A binder for this site faced a mixed chemical problem: exposed aromatic and aliphatic side chains lay among charged ones, and covering the former risked stripping water from the latter. The target was a phosphotyrosine protein phosphatase I domain-containing protein from Calditrichota. All structures and outcomes reported here were computed from a structural model and, though plausible, were not verified by measurement.

Target sequence: MSKRKMVAFVSDRNMCRSLIAEAYLKRHGRDAFEAISFGLQPNRIHYLVHEVLSERGFNLNYYFSKRYEVVERQPFEILVAMHPSLQDKLPQIPYEYHLEVWNFEDPTLKDLPEAEMKKEIEQLADAIEAEVKNFIQKHRAVA

Starting binder, a 65-residue miniprotein: DFDLFRRLMNSDDLEVRDRVFYFAIGAMREIDEIAERGEEPMTDEDVDELFLLMLDQFVKQQGLN

Co-folded model of the target and the binder:
């Protein structure tokens, strides 16, 4: 019966950071939140992100990279930008929402050996999980 | 089956791909609502089974392969 707050996560490509955040909010905040994500220039989910999330028990069949127009019919109350650089690039959104800005870099854009990149994705996922738990406490019920 | 879903999501036809994305988002929200109403939690297998039933119905209605 209680209404859940719709939260959207945005990153540039929706292949790493915003998908990880969506996954963890769905895992930890399901009682109070719904989660979606999108990218400004979406790309396919990165294969090492897929691997890390699979190893952590997420069902990746239900996660995909998508542009805002795919999710525009799901009005969100809170938009989380995964990096400050995204603020000036957001699409026009025809309703009011609360913007929250996080500061996560995307390790998949680095020139790293596969094993090192996977370790950075694991560390990123841990950091995003912690931030999601803070987010839930901050915004649960009323904000 | 999930192989069909993945193929449709990767379609070169952007209109087909967008319709599949809209379907997937709506289907998962519906499954979440069903799980919220139930007295017992849905297993991952229960979720998969229901999603694939919804996908099969969507594919038939849309004339997709």
């Amino acid at each position: 019966m209680s209404k859940r707050k719709m939260v959207a996560f945005v990153s540039d490509r929706n292949m790493c950071r915003s998908l990880i955040a969506e996954a963890y909010l769905k895992r930890h905040g399901r009682d109070a939140f719904e989660a979606i994500s999108f990218g400004l220039q979406p790309n396919r989910i990165h294969y090492l992100v897929h691997e890390v999330l699979s190893e952590r028990g997420f069902n990746l069949n239900y996660y995909f990279s998508k542009r805002y127009e795919v999710v525009e019919r799901q009005p969100f109350e809170i938009l989380v930008a995964m990096h400050p650089s995204l603020q000036d690039k957001l699409p026009q959104i025809p309703y009011e929402y609360h913007l929250e800005v996080w500061n996560f870099e995307d390790p998949t854009l680095k020139d790293l050996p596969e094993a090192e990149m996977k370790k950075e994705i694991e560390q990123l996922a841990d950091a995003i999980e912690a931030e999601v738990k803070n987010f839930i406490q901050k915004h649960r019920a009323v904000a | 089956d999930f192989d069909l879903f993945r193929r449709l999501m990767n379609s070169d036809d952007l209109e087909v791909r967008d319709r599949v994305f809209y379907f997937a988002i709506g289907a998962m929200r519906e499954i979440d609502e069903i799980a919220e109403r139930g007295e017992e939690p849905m297993t991952d297998e229960d979720v998969d089974e229901l999603f694939l039933l919804m996908l099969d119905q969507f594919v038939k209605q849309q004339g997709l392969n």

Each mutant was made from the best design so far, called the parent, which changed only where stated.

## Mutant 1

Binder isoleucine 25, in helix 2, was changed to methionine, and leucine 53, in helix 3, to lysine. Neither had assignable contacts, because the starting design could not be placed reliably on the target. The prediction was no change in binding. Placement remained uncertain.

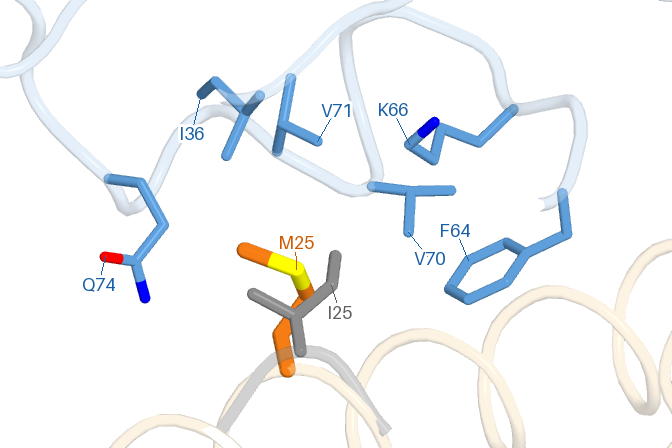
Isoleucine 25 to methionine, with the old side chain gray, the new one orange, and target residues, including Phe64 and Val70, blue. In every panel, a dashed line is a polar contact in that particular model; the text goes by what most predictions agree on, which may be fewer bonds.

## Mutant 2

Aspartate 1, at the binder's N-terminus and without a defined partner, was changed to glycine. Predicted affinity seemed to stay where it was. The added flexibility brought no settled binding mode.

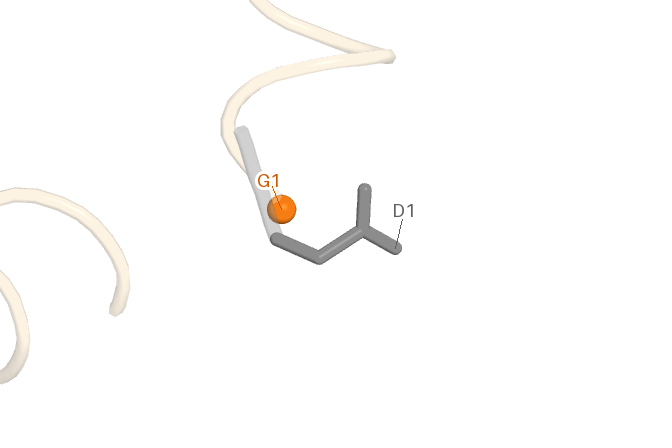
Aspartate 1 to glycine, with no target residue near enough to draw.

## Mutant 3

Binder glutamate 36, late in helix 2 and also without a defined partner, was changed to leucine. In silico, this raised affinity greatly, and the mutant became the parent. The binder now adopted a definite position, with Leu36 against target Arg4. Leucine can cover the hydrocarbon stretch of an arginine and favors helices, either of which may have helped.

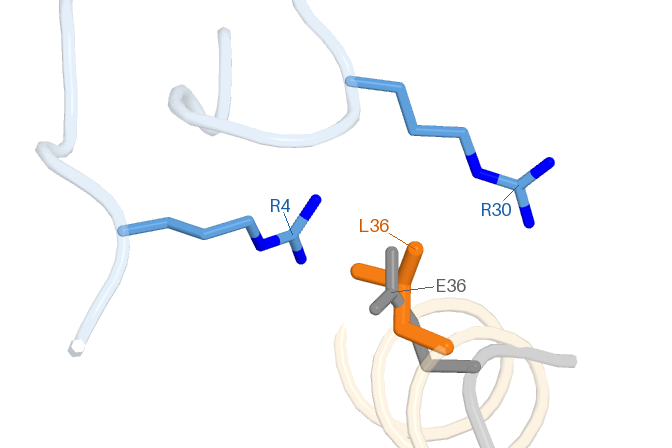
Glutamate 36 to leucine, beside target Arg4 and Arg30.

## Mutant 4

Binder arginine 17, in helix 2 with no persistent target contact, was changed to glutamine. Predicted affinity exceeded that of the parent, and the mutation was carried forward. Gln17 had no lasting partner either, so contacts did not explain the gain.

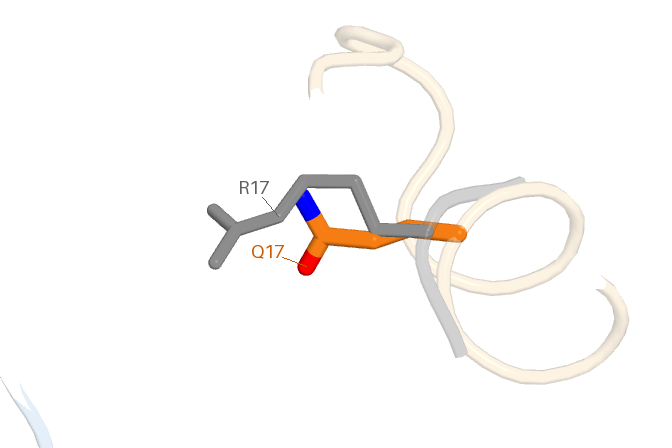
Arginine 17 to glutamine, with no target residue within drawing distance.

## Mutant 5

Binder isoleucine 25 was changed to phenylalanine and aspartate 32 to tryptophan. The isoleucine had rested against target Phe64, Val70 and Gln74, and the aspartate had formed salt bridges with target Arg4 and Arg30. The prediction was a far worse binder. It could no longer be placed reliably, perhaps through lost charge pairing, added bulk or both.

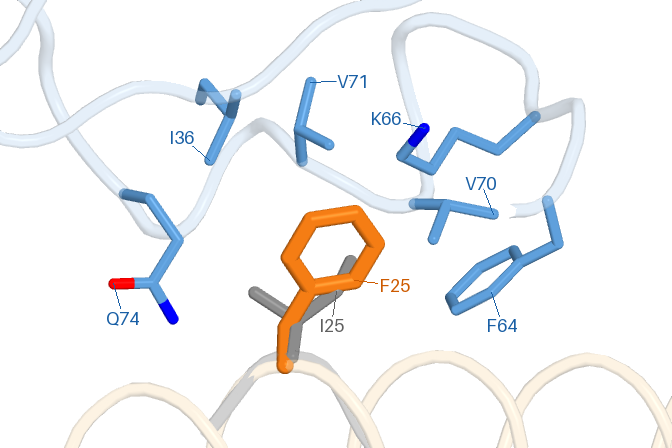
Isoleucine 25 to phenylalanine, overlaid on the parent's pose near target Phe64, Val70 and Gln74.

## Mutant 6

Binder aspartate 32, the partner of target Arg4 and Arg30, was changed alone to histidine. This appeared to leave predicted affinity far lower. The defined binding mode again vanished. Neither histidine nor tryptophan supplies a negative charge, suggesting that these arginines required a carboxylate.

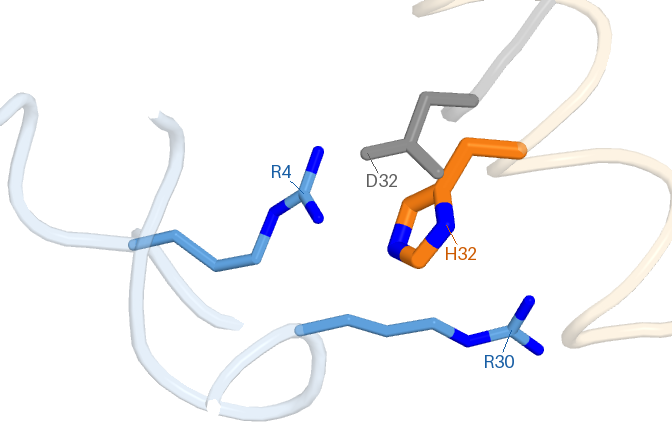
Aspartate 32 to histidine, facing target Arg4 and Arg30.

## Mutant 7

Binder tyrosine 22, in helix 2, was changed to aspartate. It had hydrogen-bonded to the backbone of target Glu69 and covered target Val70. In silico, the mutation lowered affinity. Asp22 formed a salt bridge with target Arg73, while binder Ile25 lost target Val70. The short, charged side chain probably cost more to desolvate than its ion pair repaid.

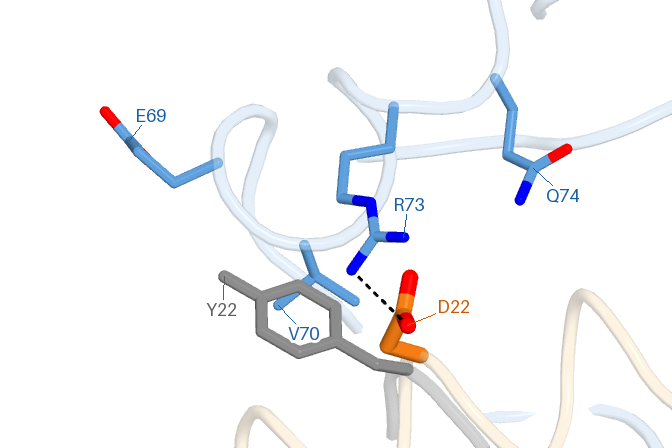
Tyrosine 22 to aspartate, near target Glu69, Val70 and Arg73.

## Mutant 8

Binder arginine 29, in helix 2, was changed to lysine. On the target, it had lain against Met6 and Gln74, hydrogen-bonded to Gln74 and paired with Glu34. Modelled affinity trailed that of the parent. Lys29 kept only the salt bridge, and binder Ile25 lost target Val70. Charge alone apparently could not replace arginine's broad, hydrogen-bonding guanidinium group.

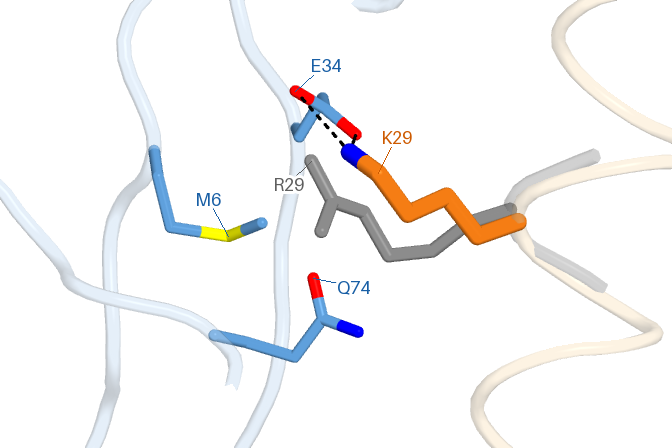
Arginine 29 to lysine, with target Met6, Glu34 and Gln74.

## Mutant 9

Binder phenylalanine 5, in helix 1, was changed to aspartate, and aspartate 18, in helix 2, to tyrosine. The former had grazed target Asn61 and the latter had formed a salt bridge with target Arg67. The prediction was a worse binder.

Asp5 found no stable partner, whereas Tyr18 met target Val70 and Arg73, hydrogen-bonding to the arginine. The binder shifted, gaining polar contacts with target Arg44 but losing those of helix 1 with target Asn61 and Tyr62. That exchange may have been unfavorable, although the mutations' effects could not be separated.

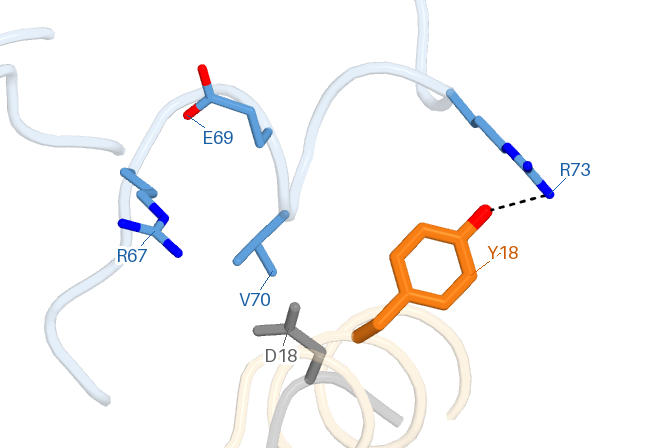
Aspartate 18 to tyrosine, near target Arg67, Val70 and Arg73.

## Mutant 10

Binder alanine 24, in helix 2 against target Phe64, was changed to serine. This seemed to leave computed affinity lower. Ser24 still touched the ring, but binder Ile25 lost target Val70. A hydroxyl probably suited this nonpolar contact less well than a methyl group.

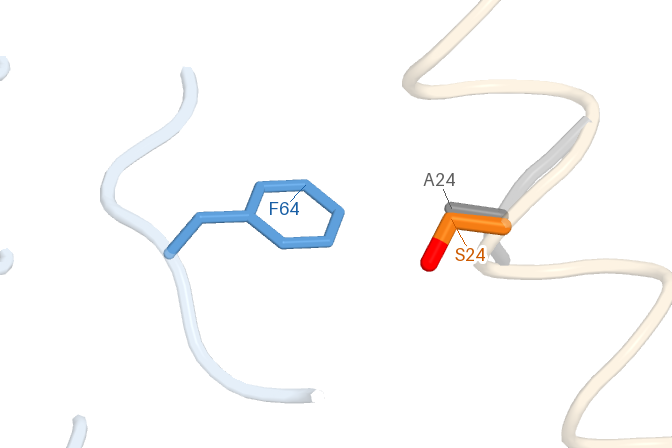
Alanine 24 to serine, beside target Phe64.

## Mutant 11

Binder arginine 6, which hydrogen-bonded from helix 1 to target Asn61, was changed to leucine. In silico, affinity fell. Leu6 made no persistent contact, and its side chain's inability to hydrogen-bond was a likely cause.

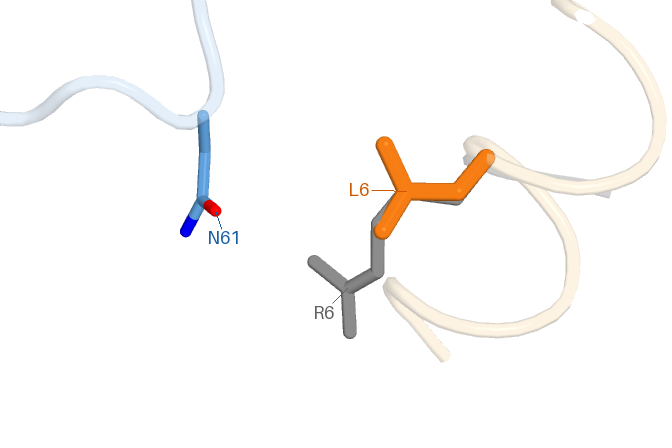
Arginine 6 to leucine, near target Asn61.

## Mutant 12

Binder phenylalanine 5, in marginal contact with target Asn61, was changed to alanine. Predicted affinity fell short of the parent's. Ala5 did not engage the target, and binder Ile25 lost target Val70. Since the aspartate in mutant 9 also accompanied a decline, the ring may have supported the binder's own helical packing.

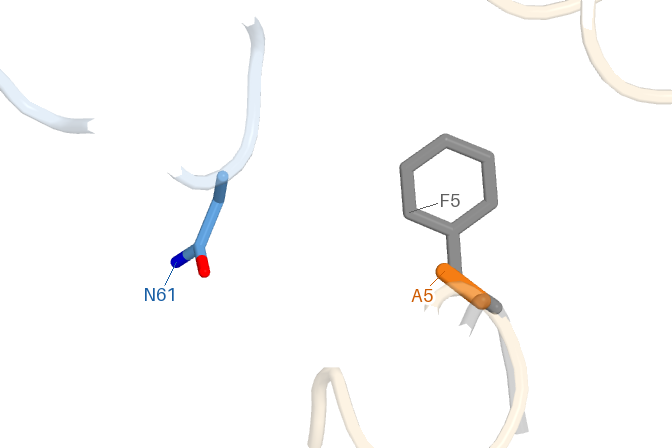
Phenylalanine 5 to alanine, near target Asn61.

## Mutant 13

Binder glutamate 33, in helix 2 near the like charge of target Glu34, was changed to glutamine. The model indicated no appreciable change in binding. Gln33 brushed target Arg4 and Glu34, but binder Asp32 now approached that glutamate, so repulsion may merely have moved. Binder Ile25 lost target Val70 here too, suggesting that this loss alone did not explain earlier declines.

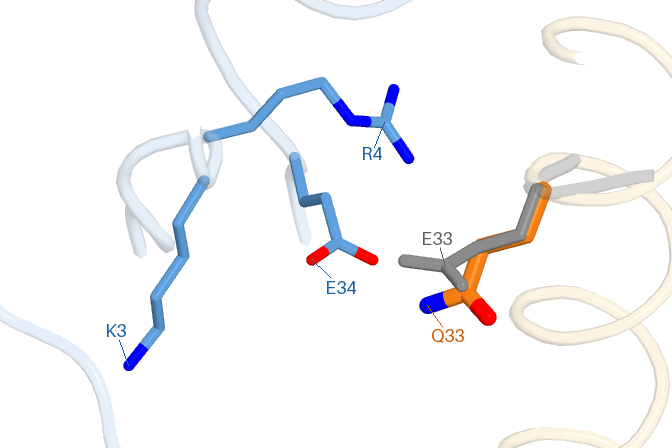
Glutamate 33 to glutamine, with target Lys3, Arg4 and Glu34.

## Mutant 14

Binder phenylalanine 51, in helix 3 against target Tyr62, was changed to leucine. Modelled affinity appeared lower. Leu51 retained the contact and binder Asp48 gained a backbone hydrogen bond with the same tyrosine, while binder Ile25 lost target Val70. An aromatic ring probably matched the tyrosine better than a smaller, branched side chain.

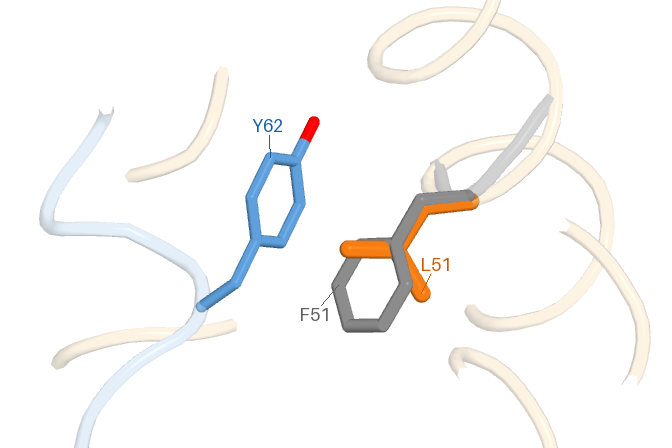
Phenylalanine 51 to leucine, beside target Tyr62.

## Mutant 15

Binder isoleucine 25 was changed to histidine and glutamate 39 to phenylalanine. The isoleucine had touched target Phe64, Val70 and Gln74, while the glutamate, in a loop, had no regular partner. In silico, affinity was essentially unaltered.

His25 contacted target Met6 and Gln74 and hydrogen-bonded to target Glu34, whereas Phe39 stayed unengaged. The binder shifted, bringing its Phe5 and Arg6 onto target Phe64 but giving up contacts made by its Asp18, Phe21 and Tyr22. Gains and losses plausibly cancelled.

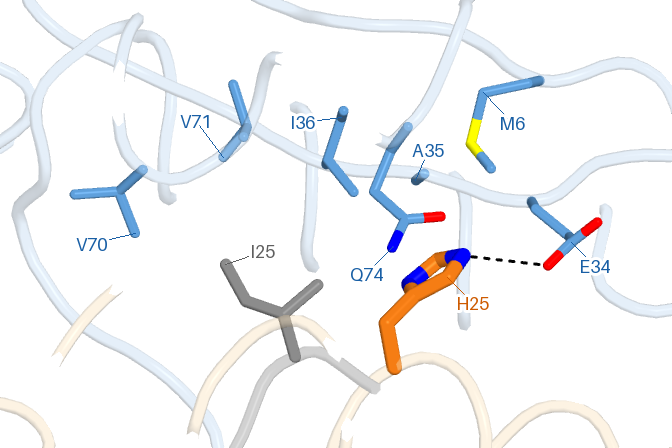
Isoleucine 25 to histidine, among target residues including Met6, Glu34 and Gln74.

## Mutant 16

Binder tyrosine 22, which engaged target Val70 and the backbone of target Glu69, was changed to phenylalanine. Predicted affinity roughly equalled the parent's. Phe22 lay against target Val70 and Arg73, suggesting that the hydroxyl's hydrogen bond was dispensable or offset by new packing.

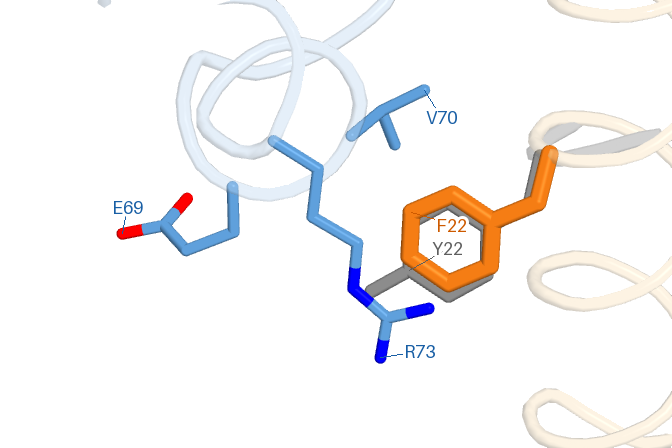
Tyrosine 22 to phenylalanine, with target Glu69, Val70 and Arg73.

## Mutant 17

Binder aspartate 18 and tyrosine 22 were both changed to glutamine. The aspartate had paired with target Arg67, and the tyrosine had contacted target Glu69 and Val70. The prediction was a better binder, which became the parent.

In a shifted pose, Gln18 hydrogen-bonded to the target's Glu69 backbone, Glu72 and Arg73, and lay against its Val70 and Arg73. Gln22 rested along target Arg73 and Gln74, bonding to the latter's backbone. Binder Phe5 and Arg6 moved onto target Phe64 as binder Phe21 left it, and Arg6 released target Asn61. Long, neutral amides probably suited this stretch of mixed charges and accessible backbone, although neither mutation was tested alone.

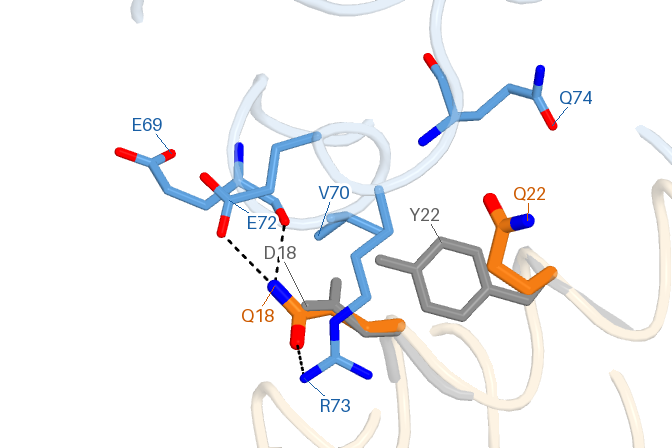
Aspartate 18 and tyrosine 22 to glutamine, with the old binder overlaid on the new pose near target Glu69, Glu72, Arg73 and Gln74.

## Mutant 18

Binder methionine 9, in helix 1, was changed to tyrosine, and glutamine 18 to phenylalanine. The methionine had covered target Phe64, and the glutamine had hydrogen-bonded to target Glu69, Glu72 and Arg73. Together the mutations appeared to leave predicted affinity far lower.

Tyr9 had no lasting contact, and Phe18 touched target Glu69 and Val70 without hydrogen bonds. The binder moved, withdrawing its Phe5 and Arg6 from target Phe64. Lost polar bonds, disrupted helix 1 packing or both could have been responsible.

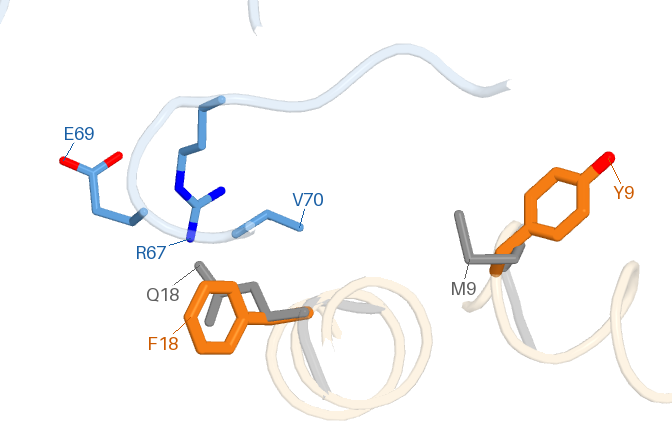
Methionine 9 to tyrosine and glutamine 18 to phenylalanine, with the old binder overlaid on the new pose near target Arg67, Glu69 and Val70.

## Mutant 19

Binder glutamine 17 was changed to asparagine and isoleucine 25 to valine. In this parent, the glutamine touched target Val70, while the isoleucine only skimmed target Glu34, Ile36 and Gln74. In silico, affinity stayed about the same. Both shorter residues kept those contacts, which probably explained the tolerance. Val25 also grazed target Met6, and binder Met28 reached target Tyr62.

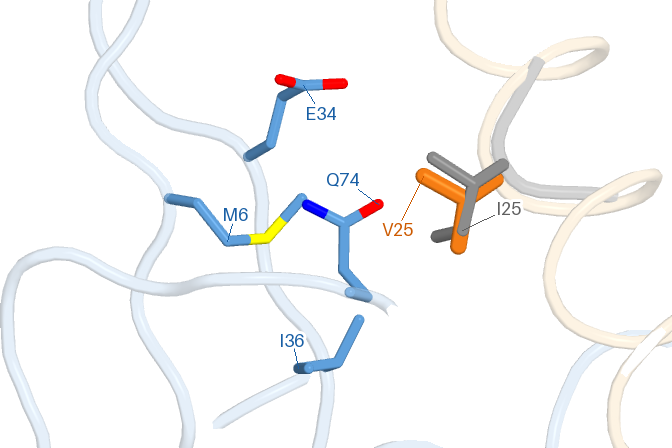
Isoleucine 25 to valine, near target Met6, Glu34, Ile36 and Gln74.

## The resulting interface

Mutant 17 was the best design overall, with a confidently modelled interface and far better predicted binding than the start. It carried glutamate 36 to leucine, together with arginine 17, aspartate 18 and tyrosine 22 to glutamine.

Final sequence: DFDLFRRLMNSDDLEVQQRVFQFAIGAMREIDEIALRGEEPMTDEDVDELFLLMLDQFVKQQGLN

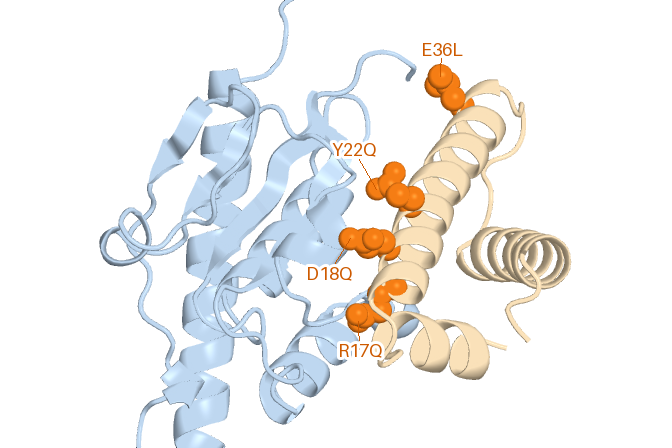
The final complex, with the target pale blue, the binder pale orange and side chains differing from the start as orange spheres.

The predictions favored a binder whose helix 2 matched the target's charges, with Asp32 facing target Arg4 and Arg30, and Arg29 facing target Glu34. They also favored leucine at binder position 36, finally against target Met1, and the glutamine pair at 18 and 22 along target Glu69 to Gln74. Nonpolar contacts completed the interface: binder Phe5 and Met9, alongside Arg6, covered target Phe64; binder Phe2 and Phe51 met target Tyr62; and binder Leu14 and Phe21 reached target Val70 and Val71, respectively. Binder positions 17 and 25 tolerated slightly shorter side chains.

The predictions disfavored removing the binder's carboxylate at 32, substituting lysine at 29 or leucine at 6, placing aspartate at 22 or serine at 24, losing the rings at 5 or 51, and introducing aromatic residues at 9 and 18 together.